# Design review of a minibinder against a DUF59 domain protein

The target is a DUF59 domain-containing protein from the Terrabacteria group.

Target sequence: MSDQERIKEEVTEALKAVDDPELGIDIINLGLVYEIGVAESGDVHIEYSLTTMGCPIGPMIEEQMRSVLAPIEGIGEITAELVFSPSWTPEKMTPLAKSALGFV

Starting binder sequence: SSAARRARRRRREVYRNRLRELRAIVEENPDMSEAEMDALADYAYEAVRAENPDFSESALEIFRALLRYLVREVRRRRRAAQ

Nothing here is measured in a lab: the structures and the effect of each edit are all computed predictions.

## R72H

With R72H, binding is expected to decrease relative to the starting design, which serves as the reference until a mutant improves on it. Binder Arg72, on helix 3, forms a salt bridge with target Glu91, while the shorter, mostly uncharged histidine finds no lasting partner. Packing also shifts elsewhere, with binder Ala65 leaving target Pro90. The contacts do not settle which change carries the cost, and the edit is dropped.

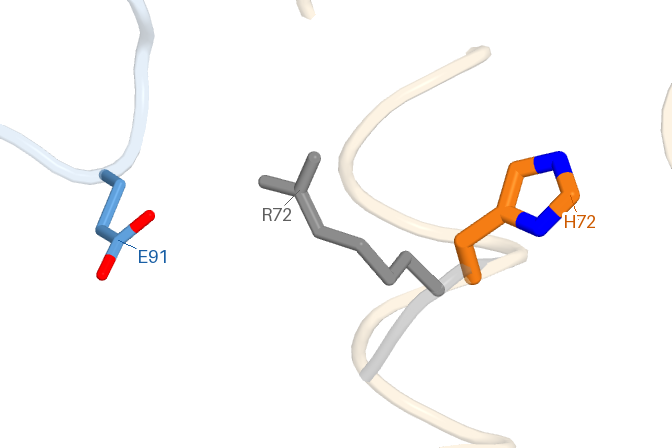
R72H beside target Glu91, with the old side chain in gray, the new one in orange and the target in blue. Throughout, dashed lines are the polar contacts of just the one model drawn; a bond that most other predictions lack is treated as absent in the text.

## R8E

The predicted effect of R8E on binding is neutral. Binder Arg8, on helix 1, lies against the target loop from Pro21 to Gly24, and glutamate keeps all of those contacts except Glu22. Tolerance of a charge reversal suggests that the positive charge contributes little here. The reference is unchanged.

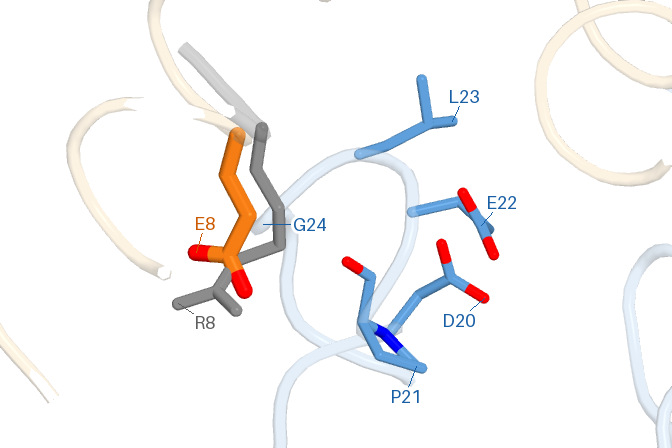
R8E against the target loop from Asp20 to Gly24.

## I62T

On binder helix 3, I62T is predicted to leave binding as it is. Isoleucine touches target Glu22, Leu23 and Thr51; threonine keeps the last two and adds a hydrogen bond to Thr51. The shared branching near the backbone, together with the new bond, may make up for the smaller nonpolar surface. The edit is not kept.

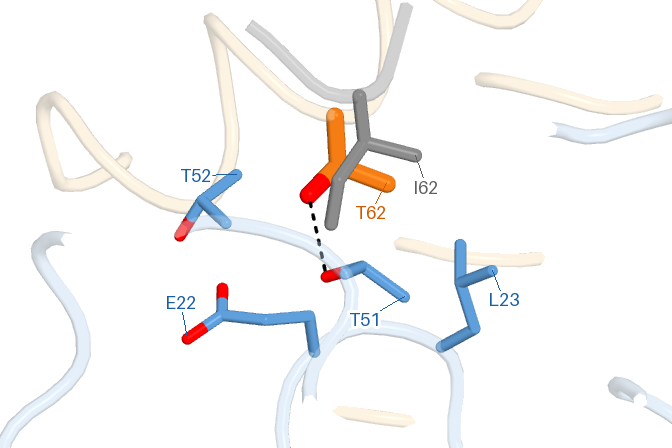
I62T among target Glu22, Leu23, Thr51 and Thr52.

## R72A

R72A is expected to leave binding unchanged. Alanine gives up the salt bridge to target Glu91 and makes no stable contact in its place. The bridge therefore appears dispensable, and the earlier penalty probably reflects something particular to histidine. The reference keeps its arginine.

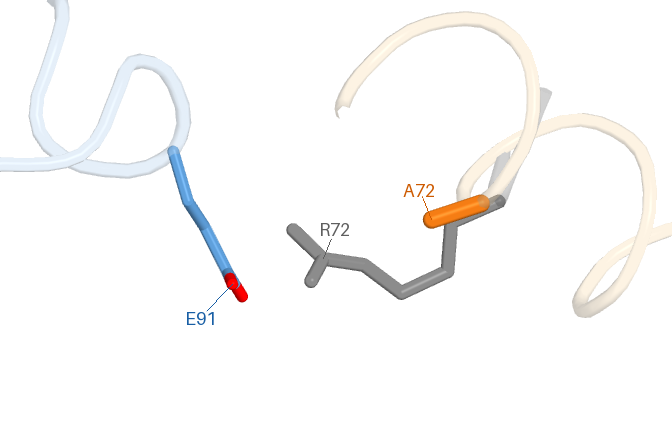
R72A opposite target Glu91.

## R11V/R20W

With R11V/R20W, binding is expected to stay level with the reference. Binder Arg11 forms a salt bridge with target Glu22 and hydrogen bonds to the backbone of target Pro21 and Glu22, whereas valine only grazes that loop. Binder Ser56 and Ser58 pick up contacts with Glu22, which may compensate. Binder position 20 is peripheral, with arginine just reaching target Gly102 and tryptophan holding no contact. Neither edit is kept.

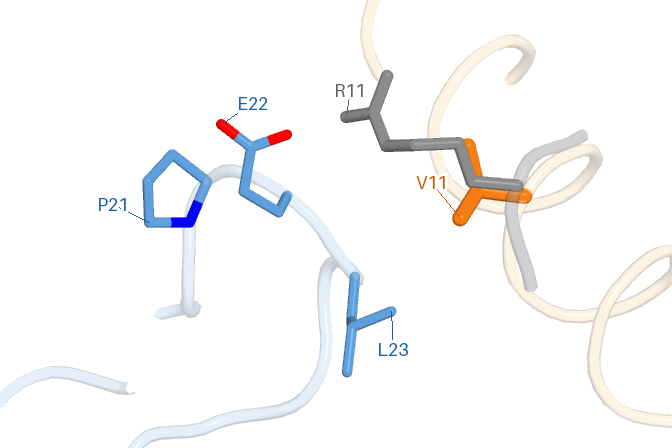
R11V near target Pro21, Glu22 and Leu23.

## Y69E

The computed effect of Y69E on binding is neutral. Binder Tyr69 rests against target Pro90, Glu91, Lys98 and Phe103, with a hydrogen bond to Lys98. Glutamate forms a salt bridge with that lysine but also sits near the like charge of target Glu91, which loses its bridge to binder Arg72. Attraction and repulsion plausibly cancel on this mixed patch, and the reference stands.

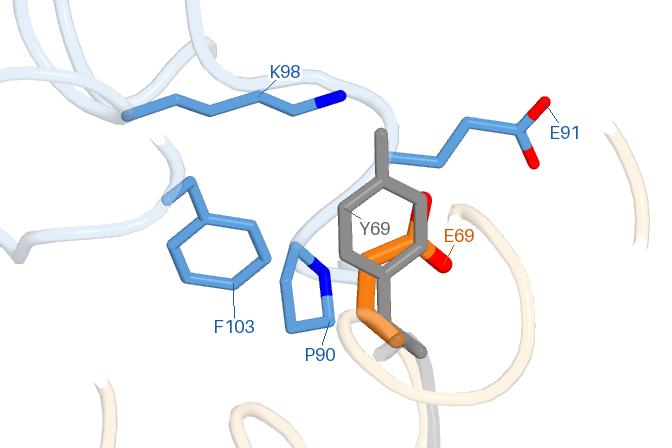
Y69E with target Pro90, Glu91, Lys98 and Phe103.

## L19Y/I62L

Spanning binder helices 1 and 3, L19Y/I62L is predicted to weaken binding sharply. Binder Tyr19 touches target Phe103, as leucine does in the reference. Binder Leu62 keeps target Leu23 and Thr51 and trades Glu22 for Trp88. These modest changes do not explain so large a loss. The bulkier tyrosine or the differently branched leucine may fit poorly, but neither is tested alone, and both are dropped.

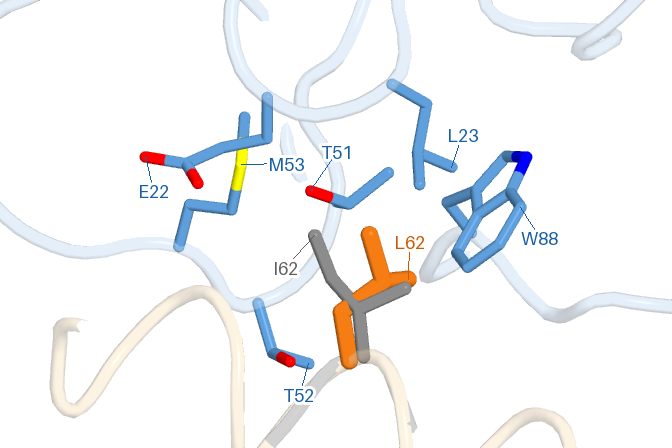
I62L among target Glu22, Leu23, Thr51, Thr52, Met53 and Trp88.

## R11P

R11P is expected to weaken binding. Proline loses the arginine's bonds to target Pro21 and Glu22, but the valine mutant loses them too without a net penalty. The likelier cause is the backbone: proline lacks the amide hydrogen that a helix needs and may distort helix 1. In keeping with this, binder Arg8 comes away from target Pro21, Glu22 and Leu23. The edit is discarded.

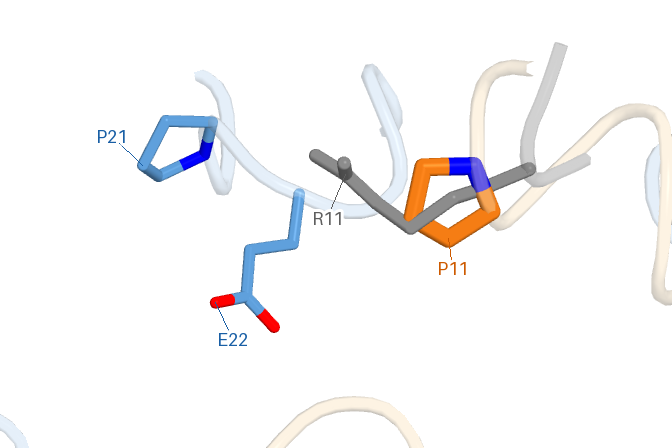
R11P beside target Pro21 and Glu22.

## R11H/A59K

With R11H/A59K, binding is expected to fall below that of the reference. Binder His11 has no persistent target contact, and binder Arg8 loses most of its hold on the neighbouring target loop. Binder Lys59 reaches target Glu22, which alanine only brushes, making a salt bridge and a hydrogen bond to its backbone. Supplying these bonds from helix 3 is apparently not enough, although the loss cannot be assigned to either edit. Both are dropped.

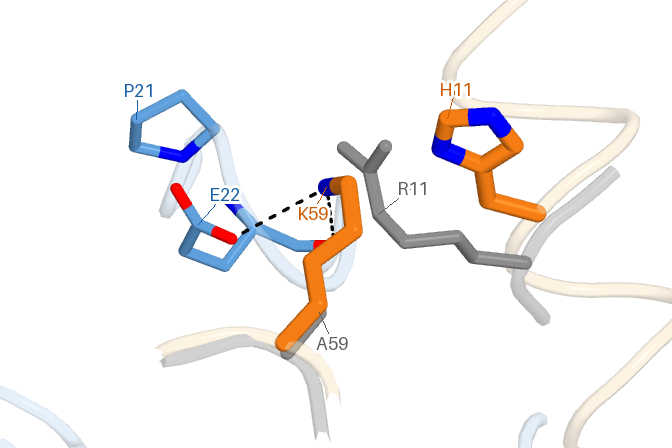
R11H and A59K around target Pro21 and Glu22.

## R72K

The predicted effect of R72K on binding is neutral. Lysine preserves the salt bridge to target Glu91 without the arginine's additional packing. As alanine also does equally well, this position seems to add little to the interface, and the reference stays as it is.

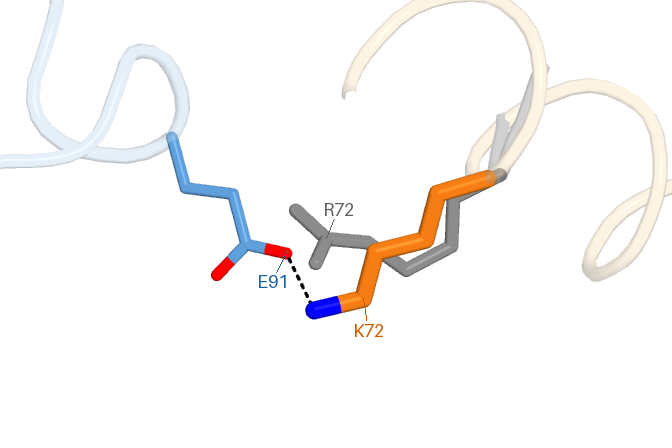
R72K facing target Glu91.

## R12A/E61Q

The paired binder edits R12A/E61Q are predicted to weaken binding. Binder Arg12 makes a hydrogen bond to the backbone of target Leu23 and lies along Leu23 and Ile25, while alanine scarcely reaches Leu23. Binder Gln61 also has a looser contact with target Thr52 than glutamate does. Losing the long arginine is a plausible cause, but this mutant alone cannot separate the two edits. Neither is kept.

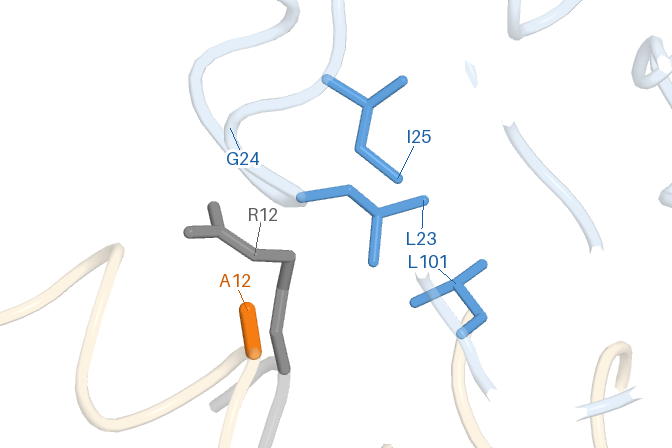
R12A near target Leu23, Gly24, Ile25 and Leu101.

## S58H/Y69A

S58H/Y69A is expected to improve binding. Binder Ser58 offers only a hydrogen bond to target Thr52. Histidine instead bonds to target Asp20 and Thr51 and nestles against Glu22, Leu50, Cys55 and Ile57. Binder Ala69 keeps target Pro90 and Phe103 but lets go of Glu91 and Lys98, and binder Arg11 loses its salt bridge to target Glu22.

A ring with polar nitrogens suits a pocket that mixes hydrogen-bonding groups with nonpolar walls, which may underlie the gain. Neither edit is isolated, however, so the credit belongs to the pair. This mutant becomes the reference.

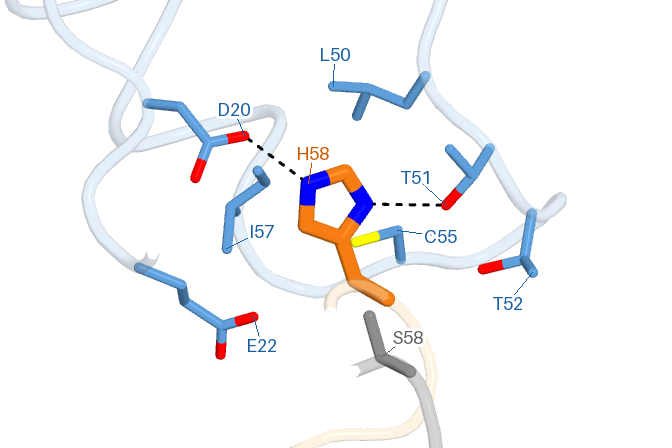
S58H among target Asp20, Glu22, Leu50, Thr51, Thr52, Cys55 and Ile57.

## E61Q

With E61Q alone, binding is expected to stay level with the new reference. Glutamine keeps the contact with target Thr52 and adds Thr51, so the negative charge seems unnecessary beside these uncharged residues. This points toward R12A as the costly half of R12A/E61Q, with the caveat that the reference has since changed. The edit is not kept.

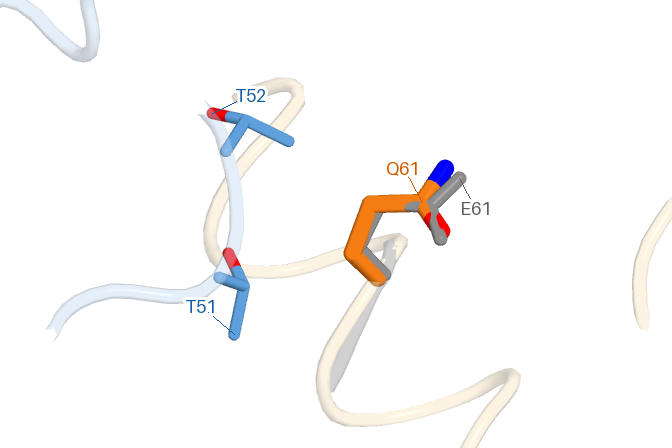
E61Q beside target Thr51 and Thr52.

## E61H/L70A

The modelled effect of E61H/L70A on binding is negative. Binder His61 keeps target Thr52 and adds packing and a hydrogen bond to the backbone at target Thr51. Binder position 70 only skims target Phe103 before and after, so the interface contacts do not account for the loss. Shortening Leu70 might loosen the binder's own helical packing, but that is conjecture. Both edits are dropped.

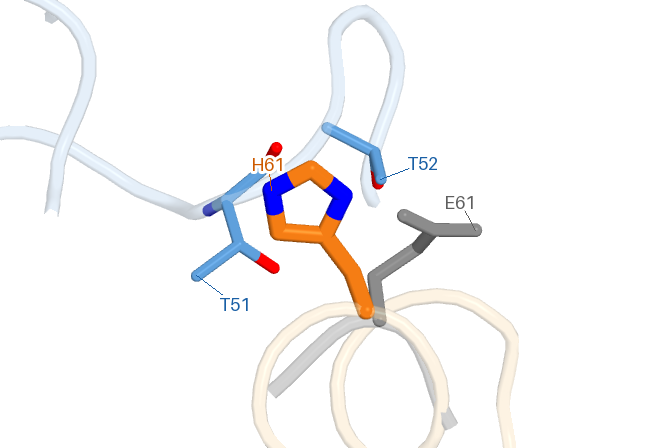
E61H next to target Thr51 and Thr52.

## R16V/A69K

On binder helices 1 and 3, R16V/A69K is predicted to weaken binding greatly. Binder Arg16 donates a hydrogen bond to the backbone of target Ala100, near the end of a helix; valine still touches target Leu101 and Gly102 but cannot make that bond. Binder Lys69 gains a salt bridge with target Glu91 while approaching the like charge of target Lys98, mirroring the conflict seen with glutamate. Either edit could contribute, and both are discarded.

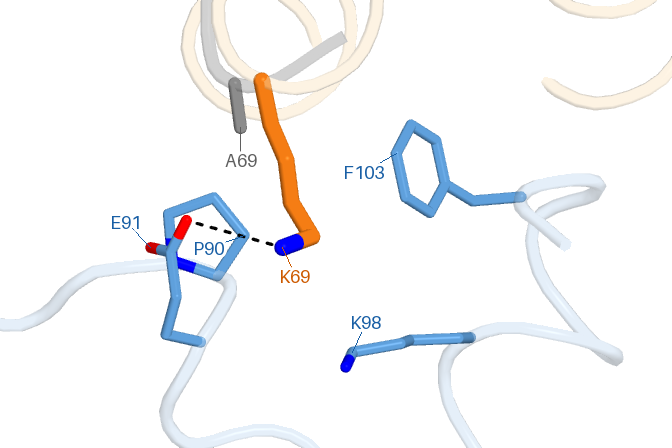
A69K with target Pro90, Glu91, Lys98 and Phe103.

## R16K/L66F

R16K/L66F is expected to weaken binding by a wide margin. Binder Lys16 retains the positive charge but loses the hydrogen bond and packing with target Ala100. Binder Phe66 keeps the leucine's contacts with target Pro90, Leu101 and Phe103 and adds Met93, though its ring may crowd the patch. Two large losses now share the removal of binder Arg16, suggesting that its reach and hydrogen bonding matter, although neither mutant isolates it. The reference stands.

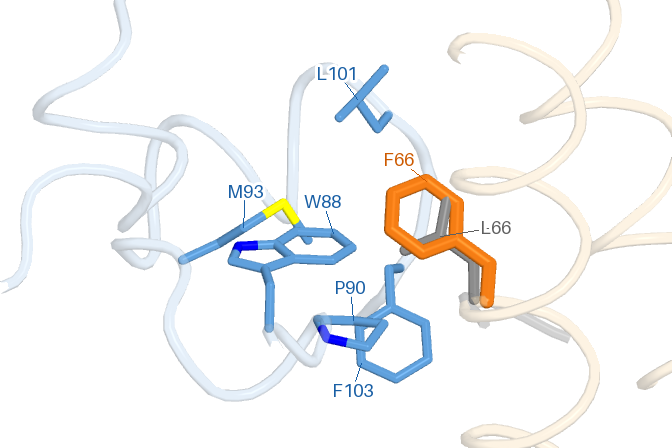
L66F among target Trp88, Pro90, Met93, Leu101 and Phe103.

## R8A

With R8A, binding is expected to increase relative to the reference. Arginine touches target Pro21, Glu22 and Leu23, while alanine touches only Leu23, so added contact does not explain the gain. Since glutamate earlier matches arginine here, a long, flexible, charged side chain may cost more to hold against this loop than it returns. The edit is carried forward into the reference.

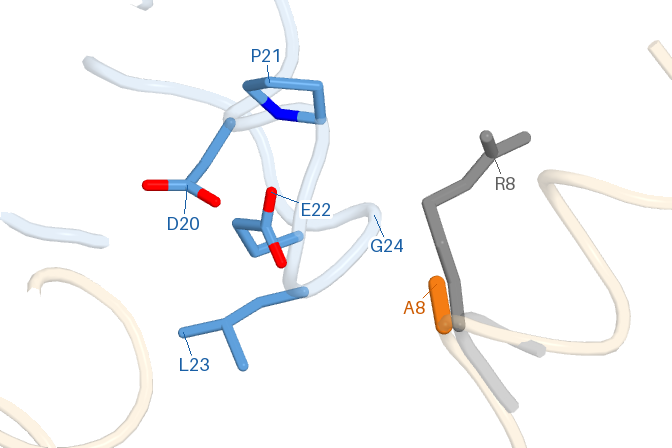
R8A against the target loop from Asp20 to Gly24.

## A59L

The predicted effect of A59L on binding is positive. Where alanine hardly reaches target Glu22, leucine lies against both Glu22 and Leu23. Elsewhere, binder Tyr15 gains contact with target Leu101, and binder Arg23 loses a hydrogen bond to the backbone of target Val104. Leucine probably fills a gap beside the loop with nonpolar surface; the earlier lysine, tested only with R11H, makes polar bonds to Glu22 without covering Leu23. The edit is kept.

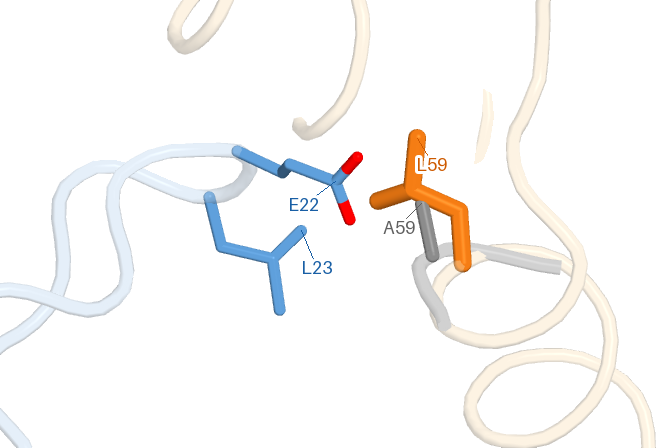
A59L beside target Glu22 and Leu23.

## R8A/S58H/A59L/Y69A and what the target favors

The best design overall combines R8A/S58H/A59L/Y69A. Its predicted binding is far better than that of the starting design, and its interface is modelled with confidence.

Final binder sequence: SSAARRAARRRREVYRNRLRELRAIVEENPDMSEAEMDALADYAYEAVRAENPDFSEHLLEIFRALLRALVREVRRRRRAAQ

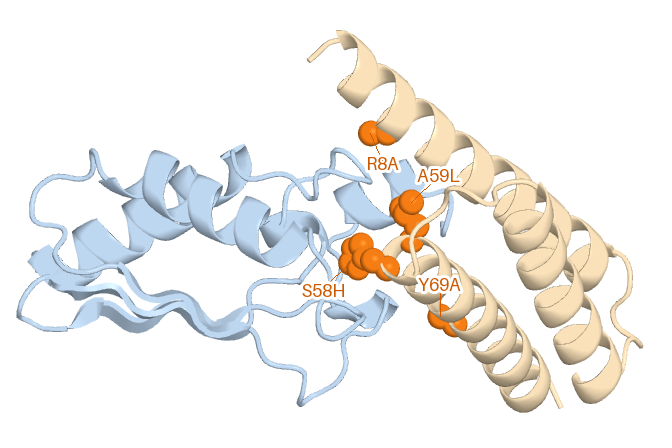
The whole final complex, with the target in pale blue, the binder in pale orange and the side chains that differ from the start as orange spheres.

The predictions favor a binder whose helix 3 fits closely against the target loops around Leu23 and Thr51. That means histidine at binder position 58, introduced together with Ala69, to bond with target Asp20 and Thr51, and a nonpolar leucine at 59 to cover target Glu22 and Leu23. Binder position 62 accepts isoleucine or threonine, both branched near the backbone. Farther along, binder Ala65, Leu66 and Ala69 present compact nonpolar side chains to the patch formed by target Pro90, Leu101 and Phe103.

On helix 1, the predictions favor keeping binder Arg12 and Arg16, which reach the target backbone at Leu23 and Ala100, although the evidence for both comes from paired edits. Binder position 8 does best with a small alanine. Salt bridges appear to matter less, since those from binder Arg11 to target Glu22 and from binder Arg72 to target Glu91 can each be lost without a net predicted cost.

The predictions argue against proline at binder position 11 and histidine at 72, and show no benefit from either charge at 69, which sits between target Glu91 and Lys98. The combinations most to avoid are L19Y/I62L, R16V/A69K and R16K/L66F, which bring the largest predicted losses even though some of their edits look conservative.